Shaping a minibinder against ribosomal protein L35Ae

A tryptophan sits on one strand of this site, its broad indole ring in the company of valines, an isoleucine and a methionine, with lysines, arginines and the tail of the chain nearby. The target is ribosomal protein L35Ae from Ascomycota, possibly one domain of it, and the binder is a helical minibinder of 64 residues. Every structure and every effect on binding described here is a computed prediction, with no measurement behind it.

Target sequence: MGSEKAGSGHRLYVKGRHLCHQRGKRTSNPNTSLIKIEGVDDPTAASFYFGKKVAFVYRGKKEIRGTKIRVIWGKVTRSHGNSGVVRAQFRHNLPAKSFGAMVRIMLYPSSI

Starting binder: EESEEERKERNRRRAVMMIRFAKEVMKEFGGSKKETKNFIRLYLKEFAENEEIKEIIIEILEEQ

The tryptophan is the target's W73. At the start, the binder's first helix lays M17, M18 and F21 across a target patch that includes L12, Y13, W73, M106 and Y108, while its F29 reaches target V57, Y58, R59 and I69. The second helix follows the target from I64 to W73. Each round makes one or more replacements in the working design, the best binder so far, and is judged against it.

Round 1 tries E49->W, and predicted binding is about the same. In a binder loop, E49 forms a salt bridge with target K53; the tryptophan gives this up and rests against target Y108 and P109. A nonpolar contact may simply be compensating for a lost ionic one. The working design keeps E49.

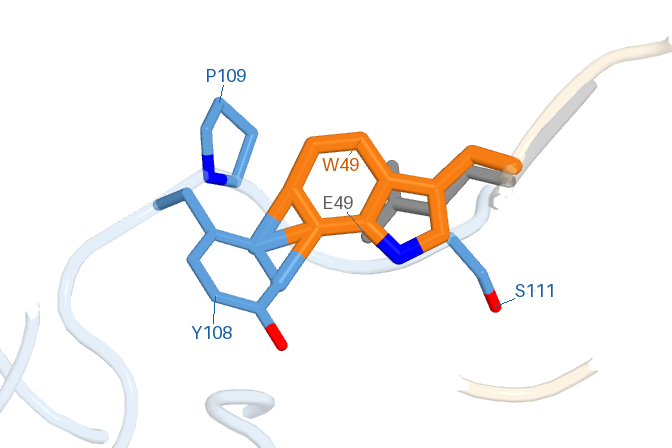
E49->W near target Y108, P109 and S111, with the old binder laid onto the new pose, the old side chain in gray, the new one in orange and target residues in blue. Throughout, dashed lines are the polar contacts of just the one model drawn; the text goes by what most predictions agree on, which may be fewer bonds.

With K45->N in round 2, the modelled interaction is essentially unchanged. Neither side chain at this second-helix position keeps a steady hold on the target, so removing the charge has little to disturb. K45 stays.

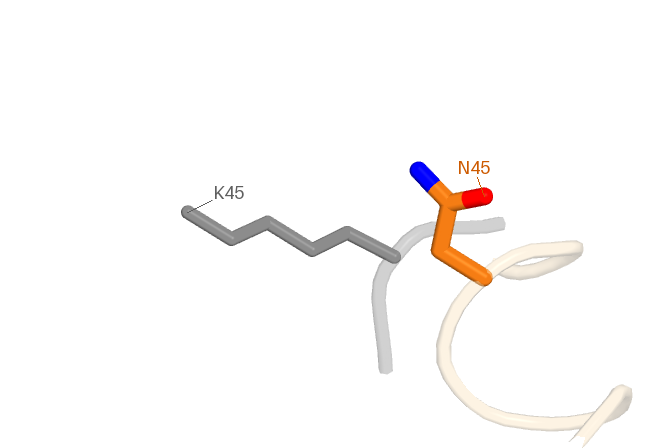
K45->N, with no target residue close enough to be drawn.

In round 3, M26->W is predicted to diminish binding sharply. M26, on the first helix, lies against target I69, whereas the tryptophan variant cannot be placed on the target with confidence. Methionine is slender and can bend around a neighbor; a rigid double ring plausibly needs more room than this spot offers. The replacement is dropped.

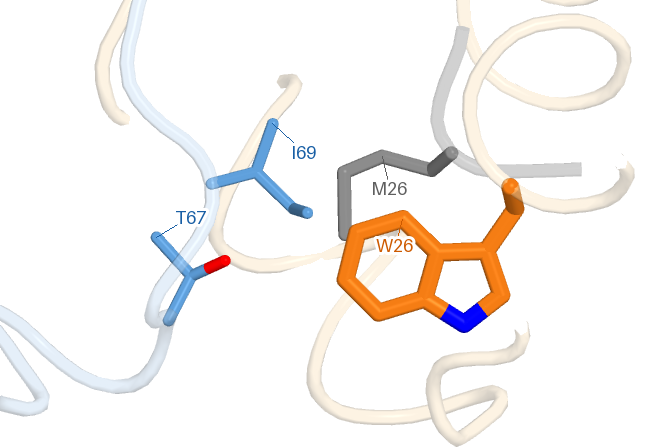
M26->W beside target T67 and I69.

Round 4 combines E24->Y/F39->H, and the modelled interaction gets weaker. On the first helix, Y24 keeps the glutamate's contact with target L12 and adds Y13. On the second, H39 still meets target I69 and V71, adds R70 and hydrogen-bonds to the I69 backbone. Elsewhere, binder M17 slips off target L12 and binder F29 no longer leans on target R59. A polar ring may suit the greasy I69 and V71 less well than phenylalanine, but either replacement could be responsible, and neither is kept.

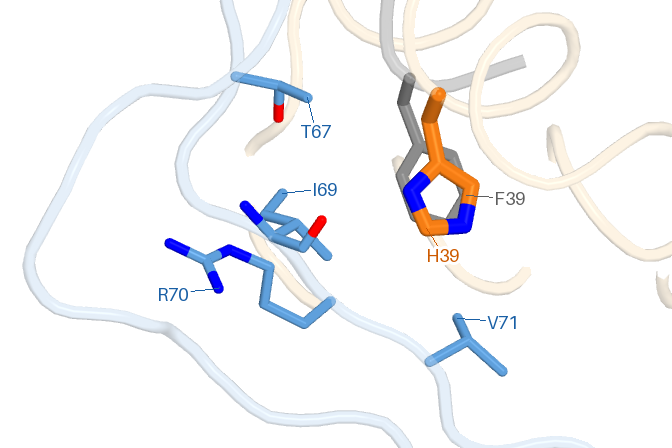
F39->H among target T67, I69, R70 and V71.

V25->F/E35->R, in round 5, is strongly disfavored by the calculation. Beforehand, binder V25 nestles against target V57 and R104, and binder E35 hydrogen-bonds to target T67; afterward there is no reliable model of the complex. The phenyl ring may crowd a space suited to valine, or the arginine may be unwelcome beside a loop that already carries target R65 and K68. Both are discarded.

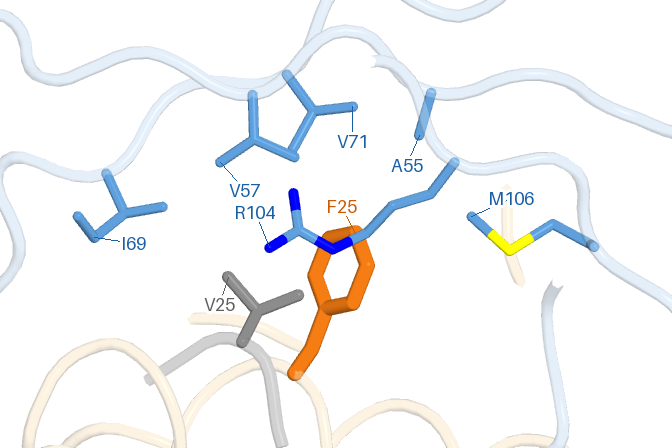
V25->F with target A55, V57, I69, V71, R104 and M106.

Round 6 brings F21->Y/E49->M, which is predicted to impair binding. F21, on the first helix, sits among target Y13, A55, W73, R104 and M106. The tyrosine loses A55 and W73 and picks up L12, suggesting that the ring shifts to accommodate its hydroxyl. M49 exchanges the salt bridge for simple contact with target K53 and P109. The working design stays as it is.

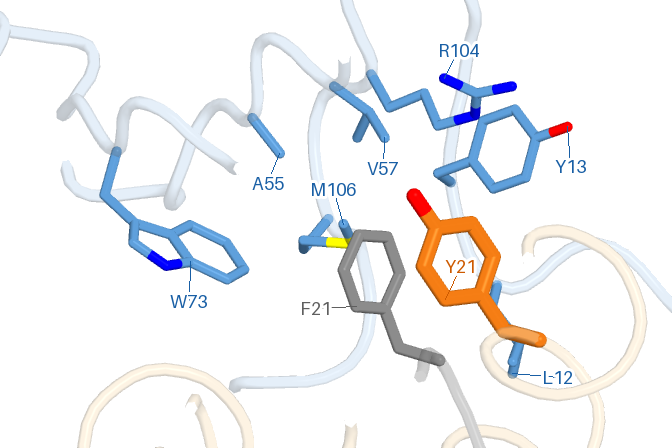
F21->Y surrounded by target L12, Y13, A55, W73, R104 and M106.

Y43->S in round 7 leaves predicted binding roughly level. The second-helix tyrosine covers target R70 and V71 and hydrogen-bonds to the V71 backbone, while serine only grazes V71. Its neighbors may make up the difference: binder F47 now reaches target V71, and the backbone of binder E46 bonds to target W73. Y43 remains.

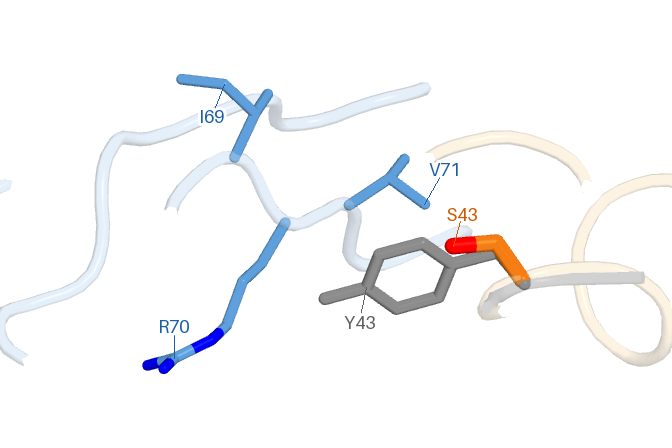
Y43->S next to target I69, R70 and V71.

The calculation is indifferent to N38->D in round 8. N38, on the second helix, touches target R65 and G66, and the aspartate retains only G66. Farther off, binder R14 gains a hydrogen bond to the backbone of target S110. An acid near an arginine looks attractive, but no salt bridge forms, and N38 is retained.

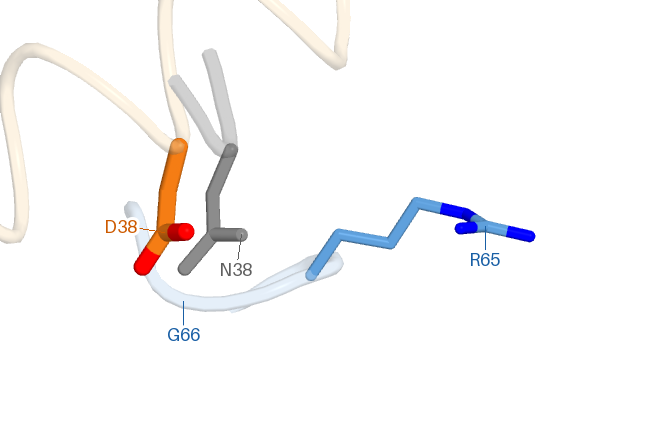
N38->D beside target R65 and G66.

Round 9 reverses a charge with R20->E, and the modelled interaction holds about steady. Both residues at this first-helix position lean on target L12. The contact probably depends on the carbon stem that arginine and glutamate share, whatever the charge at the tip. R20 stays.

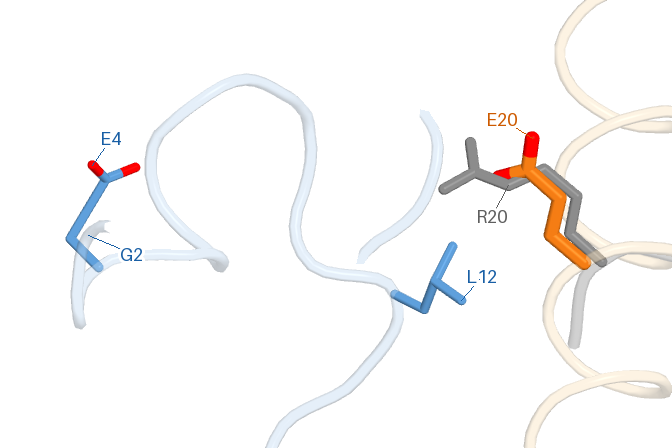
R20->E near target G2, E4 and L12.

For F39->W/F47->R in round 10, predicted binding is again about the same. W39 keeps target I69 and V71, extends to T67 and hydrogen-bonds to the I69 backbone. R47, also on the second helix, still touches target W73 but brings its positive charge close to target K53, and binder Y43 loses its bond to the V71 backbone. Gains and costs may be cancelling, and the pair is not adopted.

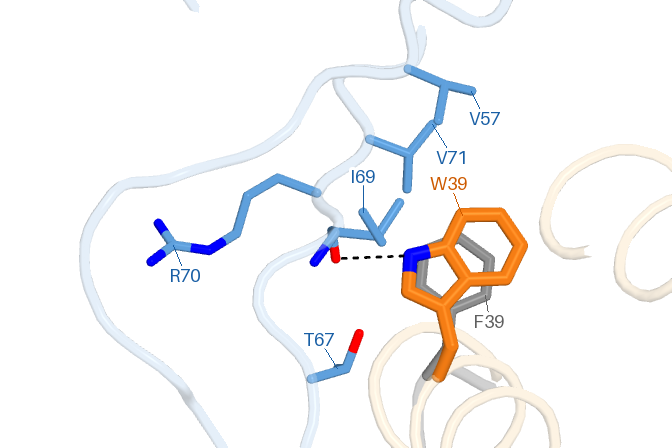
F39->W with target V57, T67, I69, R70 and V71.

Round 11 tests F21->Y/E49->T, and the pair is disfavored by the calculation. Y21 now meets target L12, M106 and Y108, bonding to the Y108 backbone, but leaves Y13, A55, W73 and R104. T49 has no lasting target contact. Both variants with Y21 lose A55 and W73, and round 1 shows that the E49 salt bridge can be traded away, so suspicion falls on the tyrosine, although it is never tested alone. Neither replacement is carried forward.

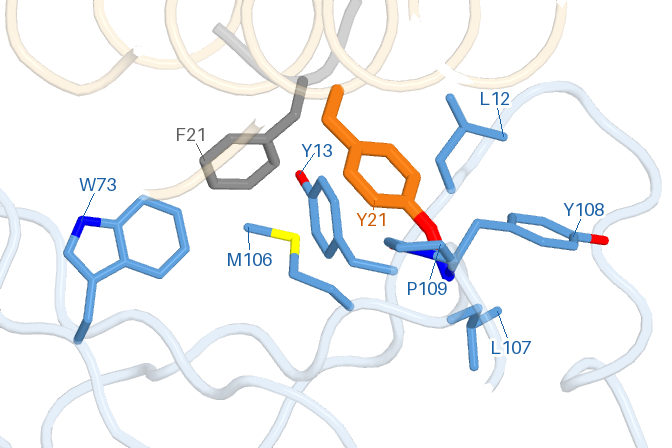
F21->Y among target L12, Y13, W73, M106, Y108 and P109.

In round 12, R14->N is predicted to boost binding greatly. R14, on the first helix, touches only P109 in the target's tail. Asparagine keeps that contact, adds S110 and hydrogen-bonds to the S110 backbone. Binder R10 also settles against target S111 and binder M18 against P109, though binder V25 loses target V57. R14 makes a bond to the same backbone in round 8 without benefit, so the likelier explanation is that a short, neutral amide lets the helix and tail fit together more closely. N14 enters the working design.

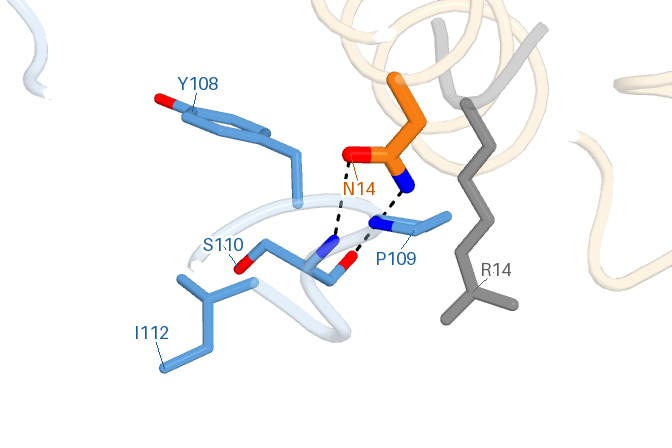
R14->N against target Y108, P109, S110 and I112.

K27->R, in round 13, makes no appreciable difference to the modelled interaction. It exchanges one positive side chain for another at a first-helix position where neither engages the target steadily. K27 is kept.

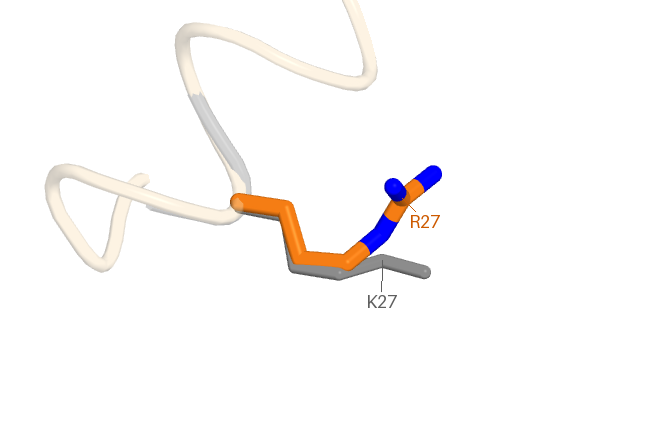
K27->R, with no target residue near enough to appear.

With Y43->I/E46->Q in round 14, the modelled interaction gets much weaker. In the current working design, Y43 spans target R70, V71 and W73, and E46 forms a salt bridge with target R91 and a backbone hydrogen bond to target K53. I43 reaches only W73. Q46 bonds to W73 and the V71 backbone but abandons R91 and K53, while binder K45 ends up near the like charge of target R65. Since serine is tolerated at 43 in the earlier design, losing the acid may matter considerably, but the two effects cannot be separated. Both replacements are dropped.

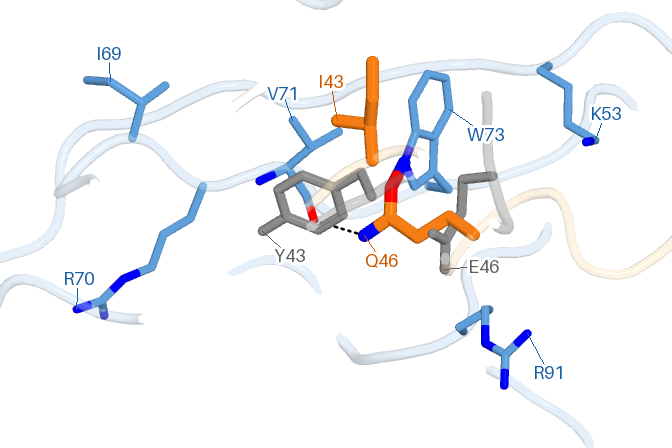
Y43->I/E46->Q with target K53, R70, V71, W73 and R91.

Round 15 applies N14->R/S32->D, which is predicted to impair binding severely. N14 holds target P109 and S110, S32 lies in a binder loop without steady target contact, and the variant yields no trustworthy pose. Restoring arginine presumably undoes the gain of round 12. Yet the starting binder does find a pose with R14, so the aspartate may add harm of its own. N14 and S32 stay.

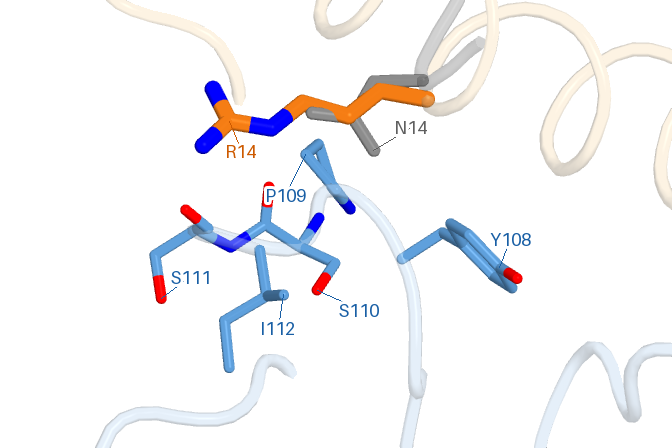
N14->R near target Y108, P109, S110, S111 and I112, with the variant laid onto the earlier design's pose.

F47->W in round 16 is predicted to diminish binding. The larger ring keeps target W73 and adds K53, but its surroundings rearrange. Binder E46 loses its salt bridge with target R91, binder M18 leaves target M106, and binder E49 gives up target P109 for salt bridges with K53 and K75. The extra bulk seems to disturb more than it adds, and the replacement is set aside.

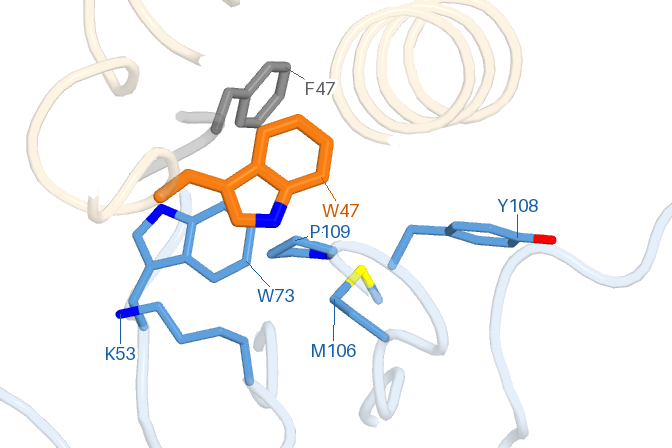
F47->W beside target K53, W73, M106, Y108 and P109.

Round 17 pairs F29->Y/F47->L, and the modelled interaction gets stronger. Y29, on the first helix, preserves the phenylalanine's contacts with target V57, Y58, R59 and I69, including the backbone hydrogen bond to R59, and adds a bond to the V57 backbone. L47 still rests on target W73 with a smaller side chain. A hydroxyl that finds a partner without displacing its ring is an appealing explanation, but the leucine may contribute too. Both join the working design.

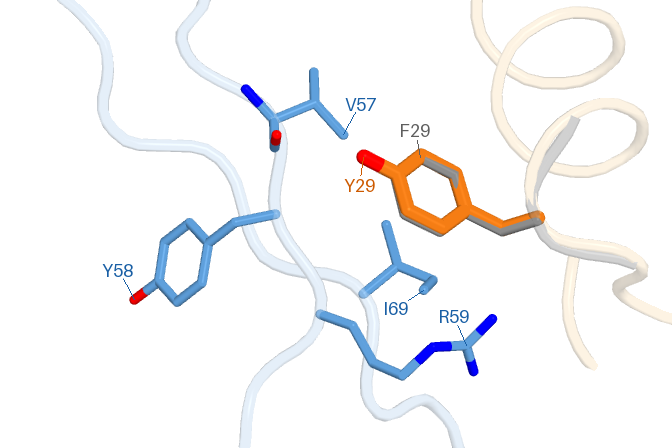
F29->Y against target V57, Y58, R59 and I69.

Y43->H, in round 18, is disfavored by the calculation. Histidine touches target V71 and hydrogen-bonds to W73, but loses R70 and the bond to the V71 backbone. Serine gives up those same contacts without penalty in round 7, so their loss is not a full explanation; the tyrosine may matter more now that the surrounding design has changed. Y43 stays.

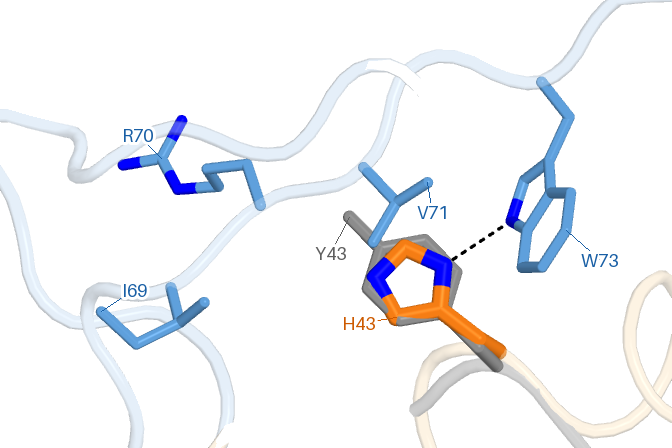
Y43->H near target I69, R70, V71 and W73.

In round 19, I53->M is predicted to improve binding. From the binder's third helix, isoleucine only brushes target P109, whereas methionine makes full contact with it. The longer, unbranched side chain probably closes a gap over the proline ring, enough to outweigh the loss of a hydrogen bond from binder R10 to the backbone of target S111. M53 joins the working design.

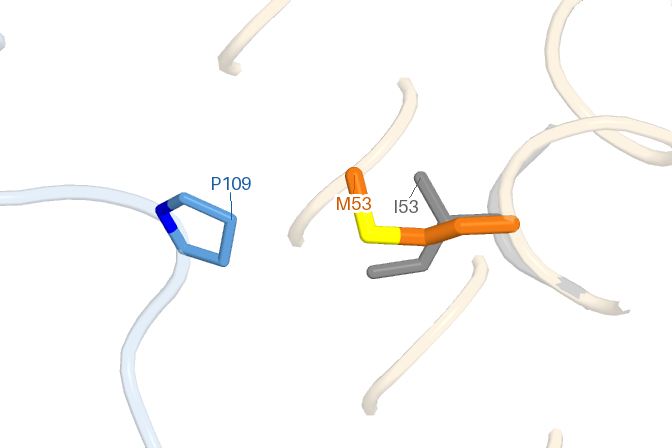
I53->M next to target P109.

The best design overall carries R14->N/F29->Y/F47->L/I53->M. It is predicted to bind far better than the starting binder, and its interface is modelled with confidence.

Final binder: EESEEERKERNRRNAVMMIRFAKEVMKEYGGSKKETKNFIRLYLKELAENEEMKEIIIEILEEQ

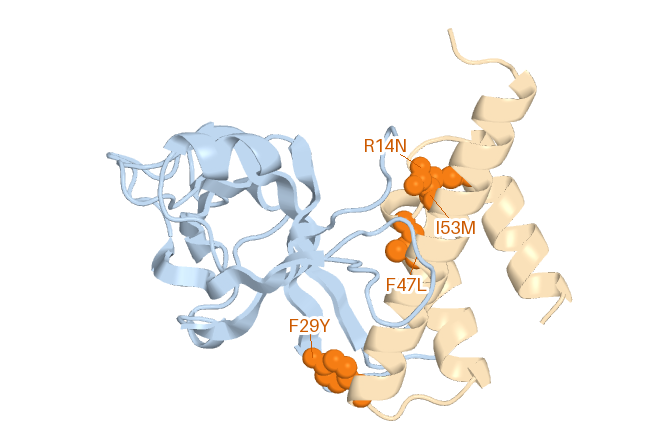
The whole final complex, with the target in pale blue, the binder in pale orange and the side chains that differ from the start as orange spheres.

The predictions favor a binder that fits closely around the target's tail, with a short amide at binder position 14 bonding to the S110 backbone and methionines at 18 and 53 against P109. On the target's strands, they favor phenylalanine at binder position 21 by Y13 and M106, a slim nonpolar residue at 26 on I69, and a largely nonpolar ring at 39 over I69 and V71. Tyrosine at 29, bonding to the V57 backbone, and leucine at 47, on W73, are favored as a pair. Around W73, the best design also retains binder Y43 and an acid at 46 facing target R91.

Binder positions 20, 27, 38, 45 and 49 tolerate the single replacements tried. The calculation argues against arginine at 14, tryptophan at 26 or 47, and histidine at 43. With less certainty, because they come only in pairs, it also discourages tyrosine at 21, phenylalanine at 25, arginine at 35 and glutamine at 46. On this target, an added ring or hydrogen bond appears to help only when the contacts around it stay largely in place.